# A helical minibinder against an Aha1-like domain

The site poses a problem of mixed chemistry. Methionines and aromatic rings, spread over strands, loops and helices, lie among acidic side chains, histidines and exposed backbone. A binder must cover the oily surface without stranding the polar groups beside it. The target is an Activator of Hsp90 ATPase homologue 1/2-like C-terminal domain-containing protein from Alphaproteobacteria.

Target sequence: MTLDPKTDLTFTRTINAPRALLWECWTTPEHIKNFFVPRPHVIEACEIDLRVGGKFNTTMNVDGHRMENVGVFLDVVDGERLVFTDTYSEGWKPAPDPFMTAIVEFADDGKGGTTYTATARHRSSEARQSHEDMGFYEGWGTVATQLEAYAQSLK

Starting binder, 68 residues: MSFILYYIIVFAERMKKKKKKEGMSDEELREEIRKKIRKFYKDLSGTDPSEEEVERLVEAVLDLIKLQ

This is the structural model for those sequences.
């Protein structure tokens, strides 16, 4: 995949857990609930239909404020890559206010761990900058730390 | 996608620090939060948020600041 630095943000980290385990965490709704947002907040509900065009929906409750994200997968490469977007909901229904497309990639690091890469693609350089200003790197870093701890807890 | 919602949590931490460092009033903080949320939503989606959506997000951020 070719990055466009004008519109893309990318975060990479080595996670001390096997690739297959991180994939399992990302593709299992019950696991996602435990790492996907900064503690003490959690994902209250998650729906995953793991196929191109399948739903990827999450619900978070922040101090009584219910927040939902609705989207679909654009690509699923088993154990290696997830691409998902809020541009559509299930059935390829166009969304009124899509924010981004995300690409999450998992590669063996050669030492029993994983090179974990998250890329967000935006409609414009202004969107890219605004997303970075809101805390893209800090947010993905926090979630990556939580994912590592959670994955390690699963044996 | 919950990553969009996650940024409100991170954003709330940043605004809490800004309020303290700059000695902002509650009303000044609320207006700054509203301004930044409108910009974020517009820049990412290309559309203006409804006032109802903006106020919902502003209230969520303010609740996060008061709790922590």
């Amino acid at each position: 995949m070719t990055l466009d630095p004008k519109t893309d943000l990318t975060f990479t980290r080595t996670i001390n857990a096997p690739r297959a385990l991180l994939w399992e965490c990302w593709t299992t709704p019950e696991h996602i609930k435990n790492f996907f947002v900064p503690r003490p907040h959690v994902i209250e509900a998650c729906e995953i239909d793991l196929r191109v065009g399948g739903k990827f929906n999450t619900t978070m409750n922040v101090d009584g404020h219910r927040m939902e994200n609705v989207g679909v997968f654009l690509d699923v490469v088993d154990g290696e890559r997830l691409v998902f977007t809020d541009t559509y909901s299930e059935g390829w229904k166009p969304a009124p206010d899509p924010f981004m497309t995300a690409i999450v990639e998992f590669a063996d690091d050669g030492k029993g761990g994983t090179t974990y890469t998250a890329t967000a693609r935006h409609r414009s350089s202004e969107a890219r900058q605004s997303h970075e200003d809101m805390g893209f790197y800090e947010g993905w870093g926090t979630v990556a730390t939580q994912l590592e701890a959670y994955a390690q807890s699963l044996k | 996608m919950s990553f969009i919602l996650y940024y409100i949590i991170v954003f709330a931490e940043r605004m809490k620090k800004k309020k303290k460092k700059e000695g902002m009033s509650d009303e000044e903080l609320r207006e700054e939060i509203r301004k930044k949320i409108r910009k974020f939503y517009k820049d990412l989606s290309g559309t203006d948020p409804s006032e109802e959506e903006v106020e919902r997000l502003v209230e969520a951020v303010l609740d996060l600041i008061k709790l922590q």

All structures and binding effects described here come from calculation rather than experiment.

The binder's first helix runs through the site, from F3 against target F84 and M100 to R14 paired with target E138. The second meets target D97, F99 and the region around S130, while the third lies beside target V62 and H65. Each round alters the working design, the best so far, and its swaps are carried forward only if they improve on it.

1. Y6→F/F11→P/D43→T is predicted to be strongly deleterious. No reliable placement emerges, so new contacts cannot be read. Phenylalanine lacks the hydroxyl that Y6 offers to the backbone of target G139, and proline probably disrupts the first helix, but neither effect is isolated.

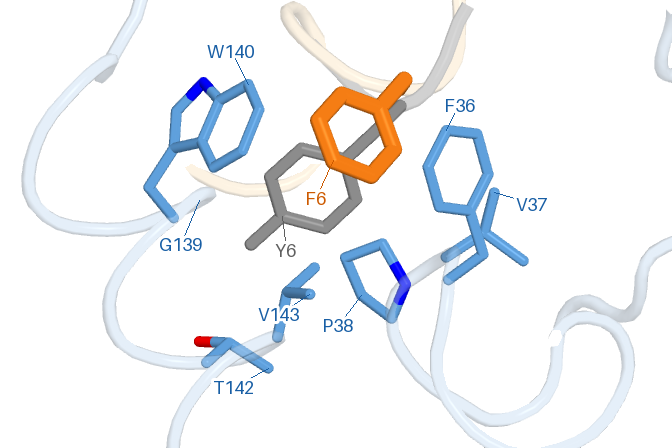
Y6→F near target V37, P38 and G139, with the old side chain gray, the new one orange and target residues blue. Each close-up shows one of several predicted models, with close polar atoms joined by dashes; the text goes by what most predictions agree on, which may be fewer bonds.

2. K39→N/Y41→K/A60→Q underperforms badly in silico. Y41 hydrogen-bonds to target D97 and rests against target F99, whereas lysine makes only a salt bridge to the aspartate. Charge pairing may be a poor substitute for the ring, although position 60 also changes partners, from target H65 to M67.

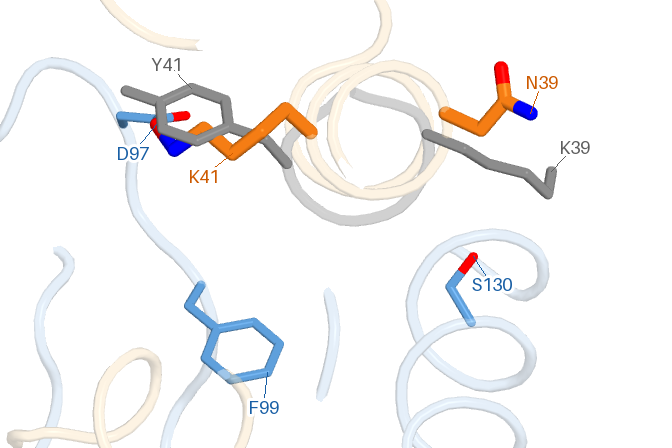
Y41→K and K39→N with target D97, F99 and S130.

3. M1→G/I4→F/R56→K outperforms the starting sequence in silico and becomes the working design. F4 meets target F99 as isoleucine did, and ring against ring may be the better fit. G1 only grazes the target, and K56 gives up arginine's hydrogen bond to the backbone of target R66. The gain belongs to the set as a whole.

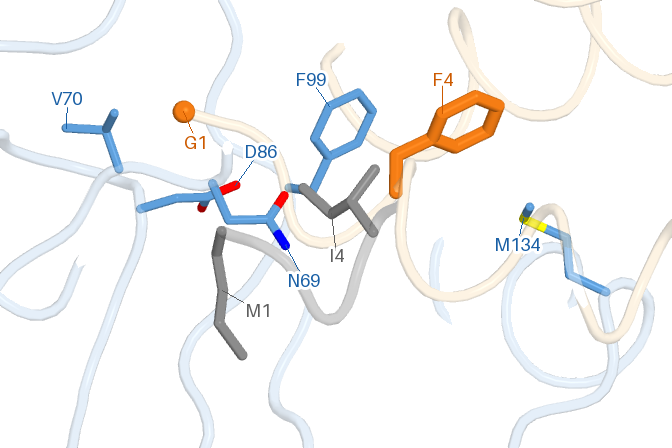
M1→G and I4→F near target N69, V70 and F99, with the old binder laid onto the new pose.

4. With F11→Y/D43→H/E59→I, the design is expected to be a weaker binder. Y11 gains a backbone hydrogen bond to target M134, H43 keeps the bond to target S130, and position 59 stays peripheral. Binder R14 slips off target M134, but otherwise the contacts do little to explain the decline.

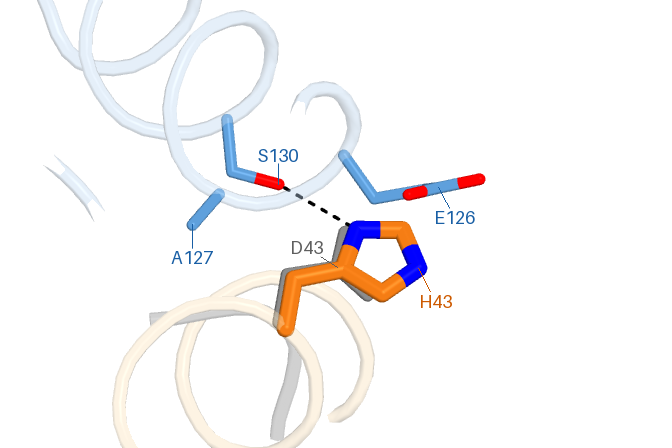
D43→H beside target E126, A127 and S130.

5. I8→L/R14→K/F40→N is predicted to be deleterious. Lysine preserves the salt bridge to target E138 but not arginine's hydrogen bond to the backbone of target D133. N40 bonds to target S130 yet covers less of the patch than phenylalanine. Both the branched guanidinium and the broad ring may matter here.

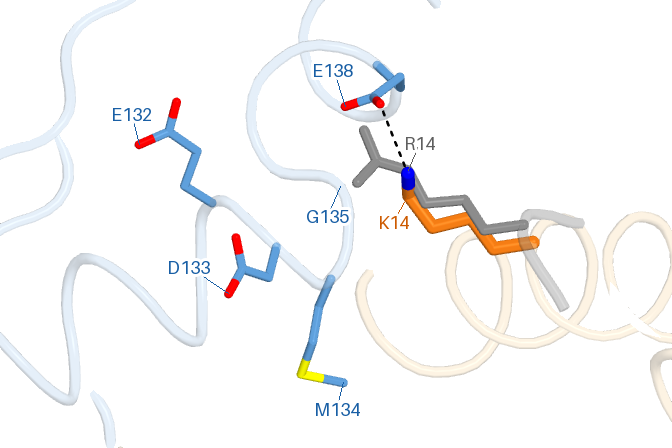
R14→K near target D133, M134 and E138.

6. Y7→A/I8→L/L64→I is predicted to be neutral and is not retained. Alanine forfeits tyrosine's hydrogen bonds to target H131 and W140, while L8 settles against target M134 and I64 keeps leucine's partners. New backbone hydrogen bonds from binder F3 and F11 may offset the loss.

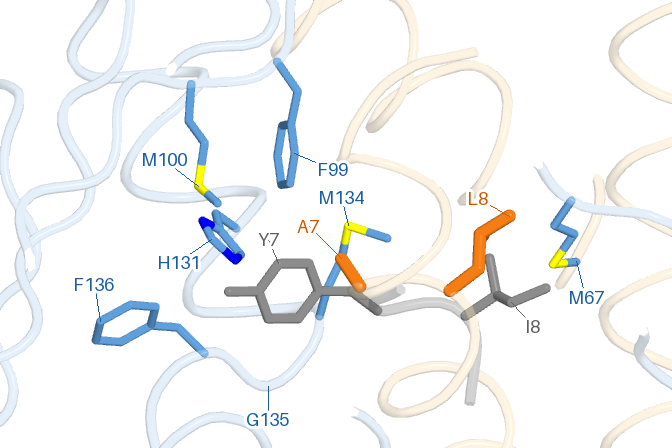
Y7→A and I8→L among target M67, F99, H131 and M134.

7. S2→N/F3→S/D63→E roughly matches the working design in silico, so nothing carries forward. S3 abandons the ring's contacts with target F84 and M100, and E63 loses the hydrogen bond to target H65. Compensation may come from N2 meeting target N69 and binder T47 bonding to target D97.

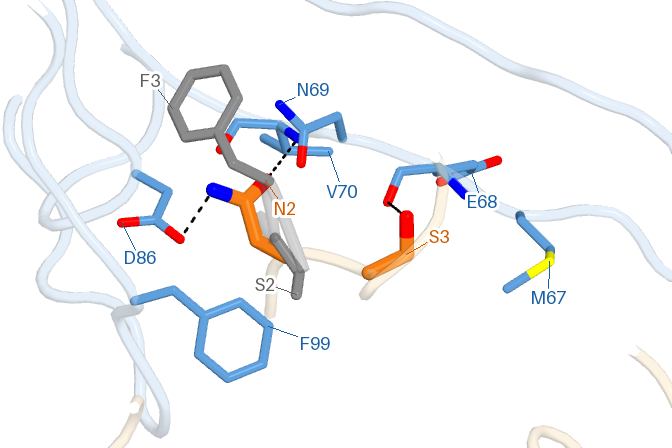
F3→S and S2→N near target E68, N69 and F99, with the old binder laid onto the new pose.

8. Y7→F/F11→K/L44→M underperforms in silico. F7 cannot hydrogen-bond to target H131 or W140, but round 6 tolerates that loss. K11 lies against target M134, and M44 extends to target H122 and H131. Binder V10, R14 and D43 each shed contact, which hints at a poorer overall fit.

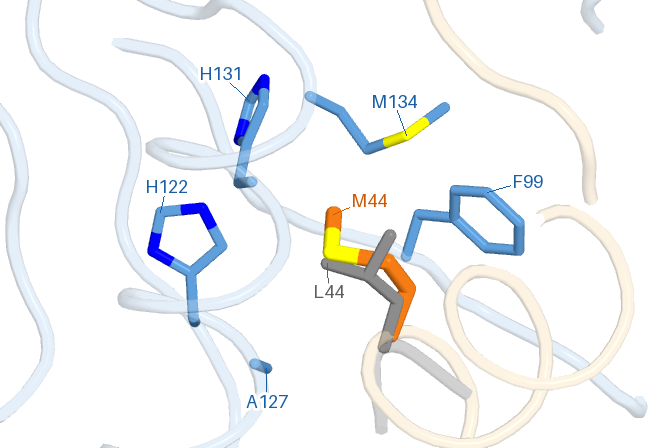
L44→M among target F99, H122, A127 and H131.

9. S2→D/L44→Y/L67→K is expected to give a much weaker binder. Y44 retains leucine's contacts with target F99 and A127, but binder Y41 and S45 both leave that phenylalanine, possibly crowded out by the larger ring. D2 also sits against target E68, where like charges may repel.

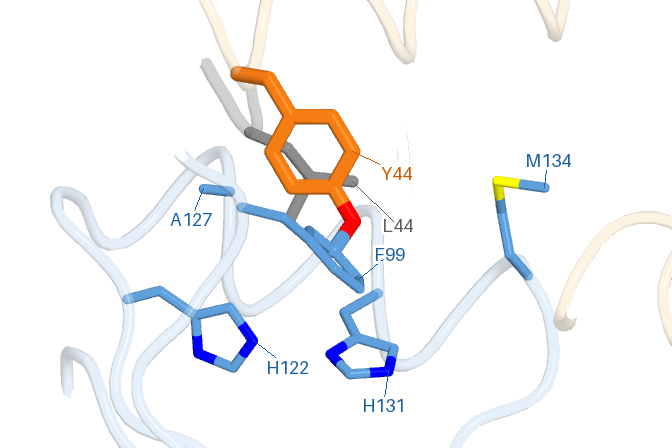
L44→Y with target F99, A127 and H131.

10. Y41→I/D43→H/A60→N underperforms by a wide margin in silico. I41 finds no lasting partner, and binder S45 also withdraws from target D97 and F99. H43 still bonds to target S130, and N60 moves to target M67. Since D43→H accompanies a milder decline in round 4, losing the tyrosine is a likely contributor.

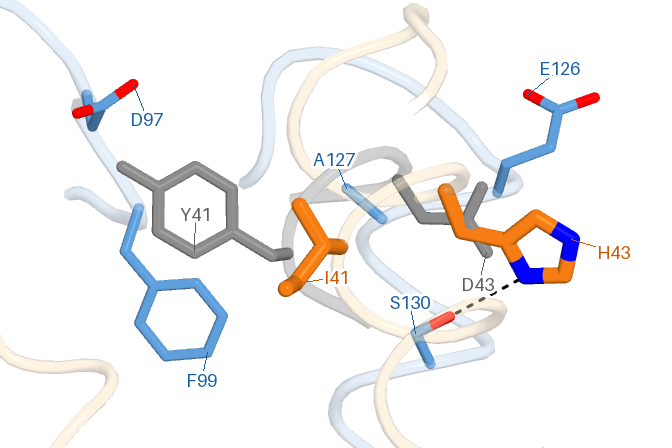
D43→H and Y41→I near target D97, F99, E126 and S130.

11. For L5→A/S45→G/D63→E, the predicted effect is strongly deleterious. A5 still reaches target M67, but G45 loses serine's contacts with target D97 and F99 and its backbone hydrogen bond to target R123. Binder Y41 loses its hydrogen bond too, suggesting that the serine helps seat this part of the second helix.

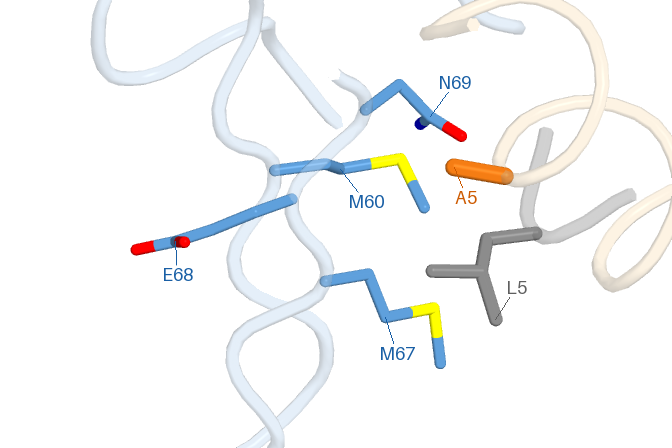
L5→A beside target M60, M67, E68 and N69.

12. The F3→V/L5→N/S45→D variant is expected to be a far weaker binder. V3 leaves target F84, although round 7 tolerates that, and N5 gains hydrogen bonds to target E68 and N69. D45 loses the bond to target R123 and places a carboxylate against target D97, a plausible source of repulsion.

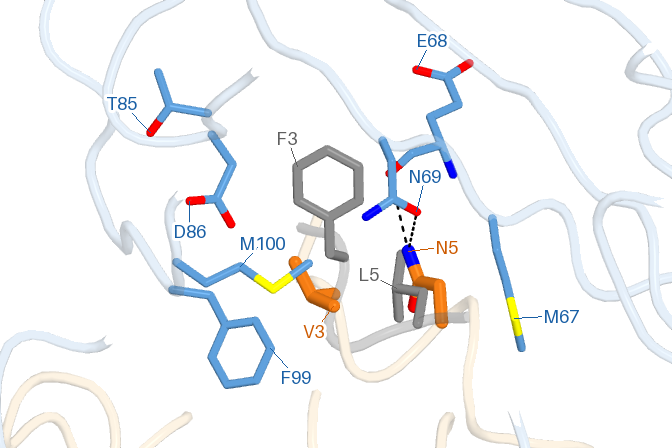
F3→V and L5→N near target M67, N69, F99 and M100.

13. V10→S/A60→V/L64→I is predicted to be beneficial, and all three swaps enter the working design. S10 adds a hydrogen bond to the backbone of target M134, which valine's side chain cannot make. V60 spans target H65 and M67, where alanine reached only the histidine, and I64 keeps target V62 while leaving H41. Binder G1 and F3 gain backbone bonds to target V70 and D86. Polar and nonpolar fit may both contribute.

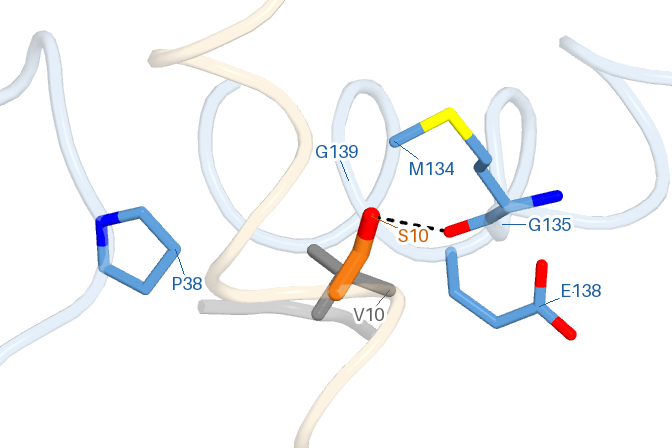
V10→S near target M134, G135 and E138.

14. Y6→K/F40→R/D63→E severely underperforms the new working design in silico. The arrangement of the complex becomes too uncertain to describe. The rings that lay against target F36 and M134 give way to cations, which probably suit those oily surfaces poorly.

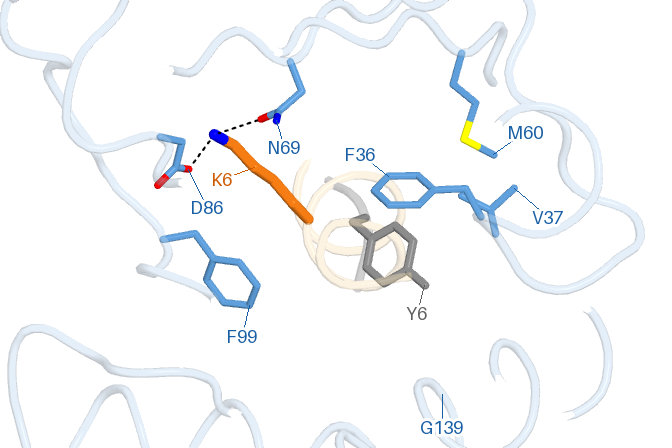
Y6→K with target F36, V37 and M60.

15. A much weaker binder is expected from K39→R/Y41→M/D63→N.

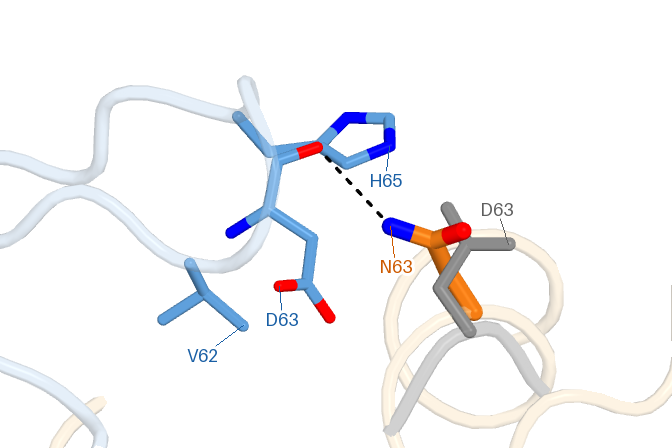
Binder D63→N beside target V62, D63 and H65.

16. L5→Q/Y6→R/S10→A is predicted to be deleterious. Q5 finds hydrogen bonds to target T58 and M67, and position 6 moves from target F36 to G139, W140 and V143. Alanine drops serine's bond to target M134, and binder G1 loses its bond to target V70. The new contacts apparently fail to repay those losses.

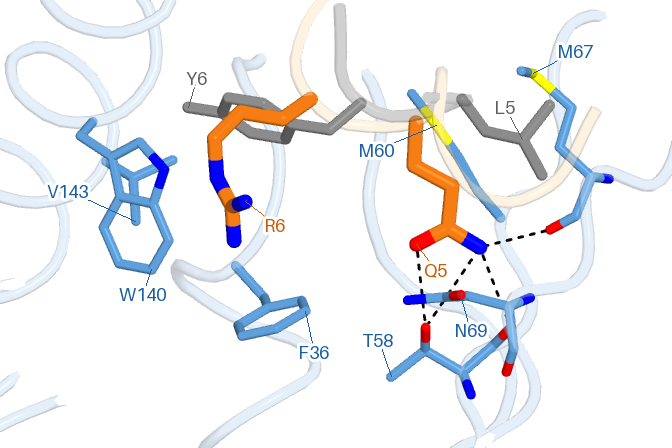
L5→Q and Y6→R near target F36, T58, M67 and W140, with the old binder laid onto the new pose.

17. I9→F/F40→L/L44→Y underperforms sharply in silico. F9 adds target V37 and M60 but leaves V62, while L40 retains only target M134. Y44 gains a hydrogen bond to the backbone of target H131, yet the binder's N-terminus loses its bond to target V70. The added bulk may alter how the helices sit.

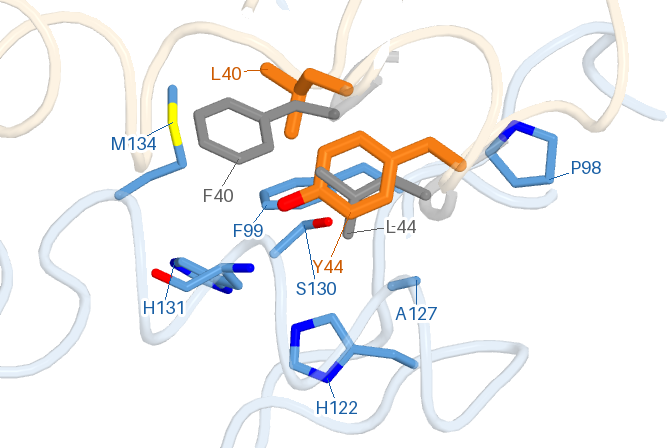
L44→Y and F40→L among target F99, A127, S130, H131 and M134.

18. With Y7→S/F40→Q/V60→S, weaker binding is expected. S7 still hydrogen-bonds to target H131 but no longer covers target M100 and M134. Q40 keeps only target M134, and S60 only target M67. The combined loss of nonpolar surface is a reasonable explanation.

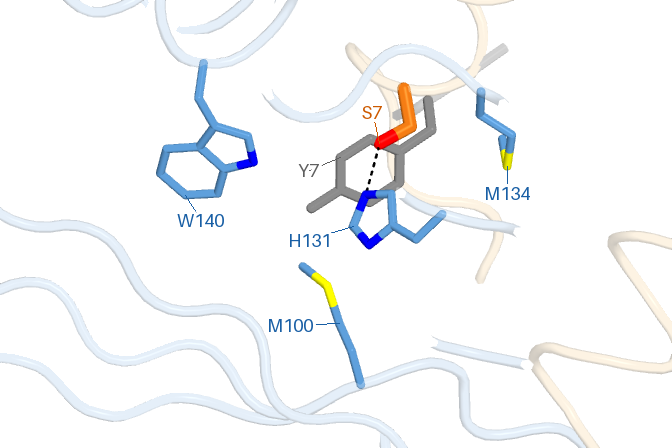
Y7→S near target M100, H131, M134 and W140.

19. R14→G/K39→M/L44→F is predicted to be highly deleterious, and the binder shifts on the target. Glycine removes the salt bridge to target E138 and the bonds to the backbone of target E132 and D133, and it may loosen the helix. M39 has no stable partner. F44 keeps leucine's contacts and adds target P98, though its bulk could contribute to the shift.

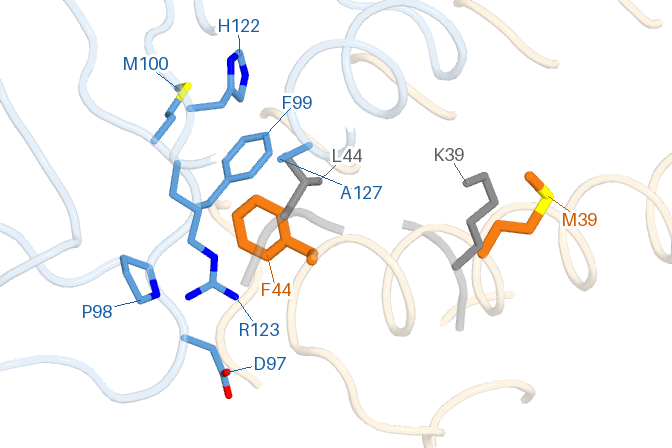
L44→F and K39→M with target P98, F99, R123 and A127.

The best design overall comes from round 13 and carries M1→G/I4→F/V10→S/R56→K/A60→V/L64→I. It outperforms the start in silico, and its interface is predicted with confidence.

Final sequence: GSFFLYYIISFAERMKKKKKKEGMSDEELREEIRKKIRKFYKDLSGTDPSEEEVEKLVEVVLDIIKLQ

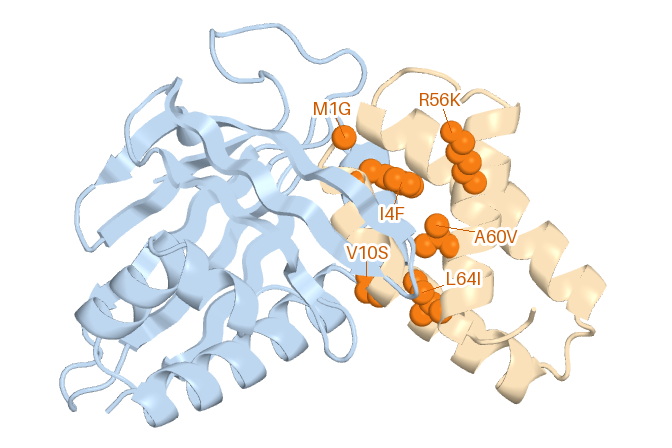
The final complex, with the target pale blue, the binder pale orange and side chains that differ from the start as orange spheres.

Because the swaps come in groups, the preferences at single positions are inferences. On the binder's first helix, the predictions favor nonpolar contact: F4 against target F99, L5 against target M67, Y6 against target F36 and I9 against target P38. Further along, they favor a small hydrogen-bond donor at position 10 and arginine at 14, which engages both the target backbone and its E138. The rings of binder F3 and Y7 are well engaged, yet each can be lost in a neutral combination.

On the second helix, the predictions favor phenylalanine at 40, tyrosine at 41 to meet both target D97 and F99, leucine at 44 and serine at 45. Every variant that alters one of these underperforms in silico. On the third, they favor compact hydrophobic residues at 60 and 64, facing target H65, M67 and V62. They disfavor proline or glycine within the first helix, cations in place of the rings at 6, 40 and 41, aromatic bulk at 44, and an acid at 45 beside target D97.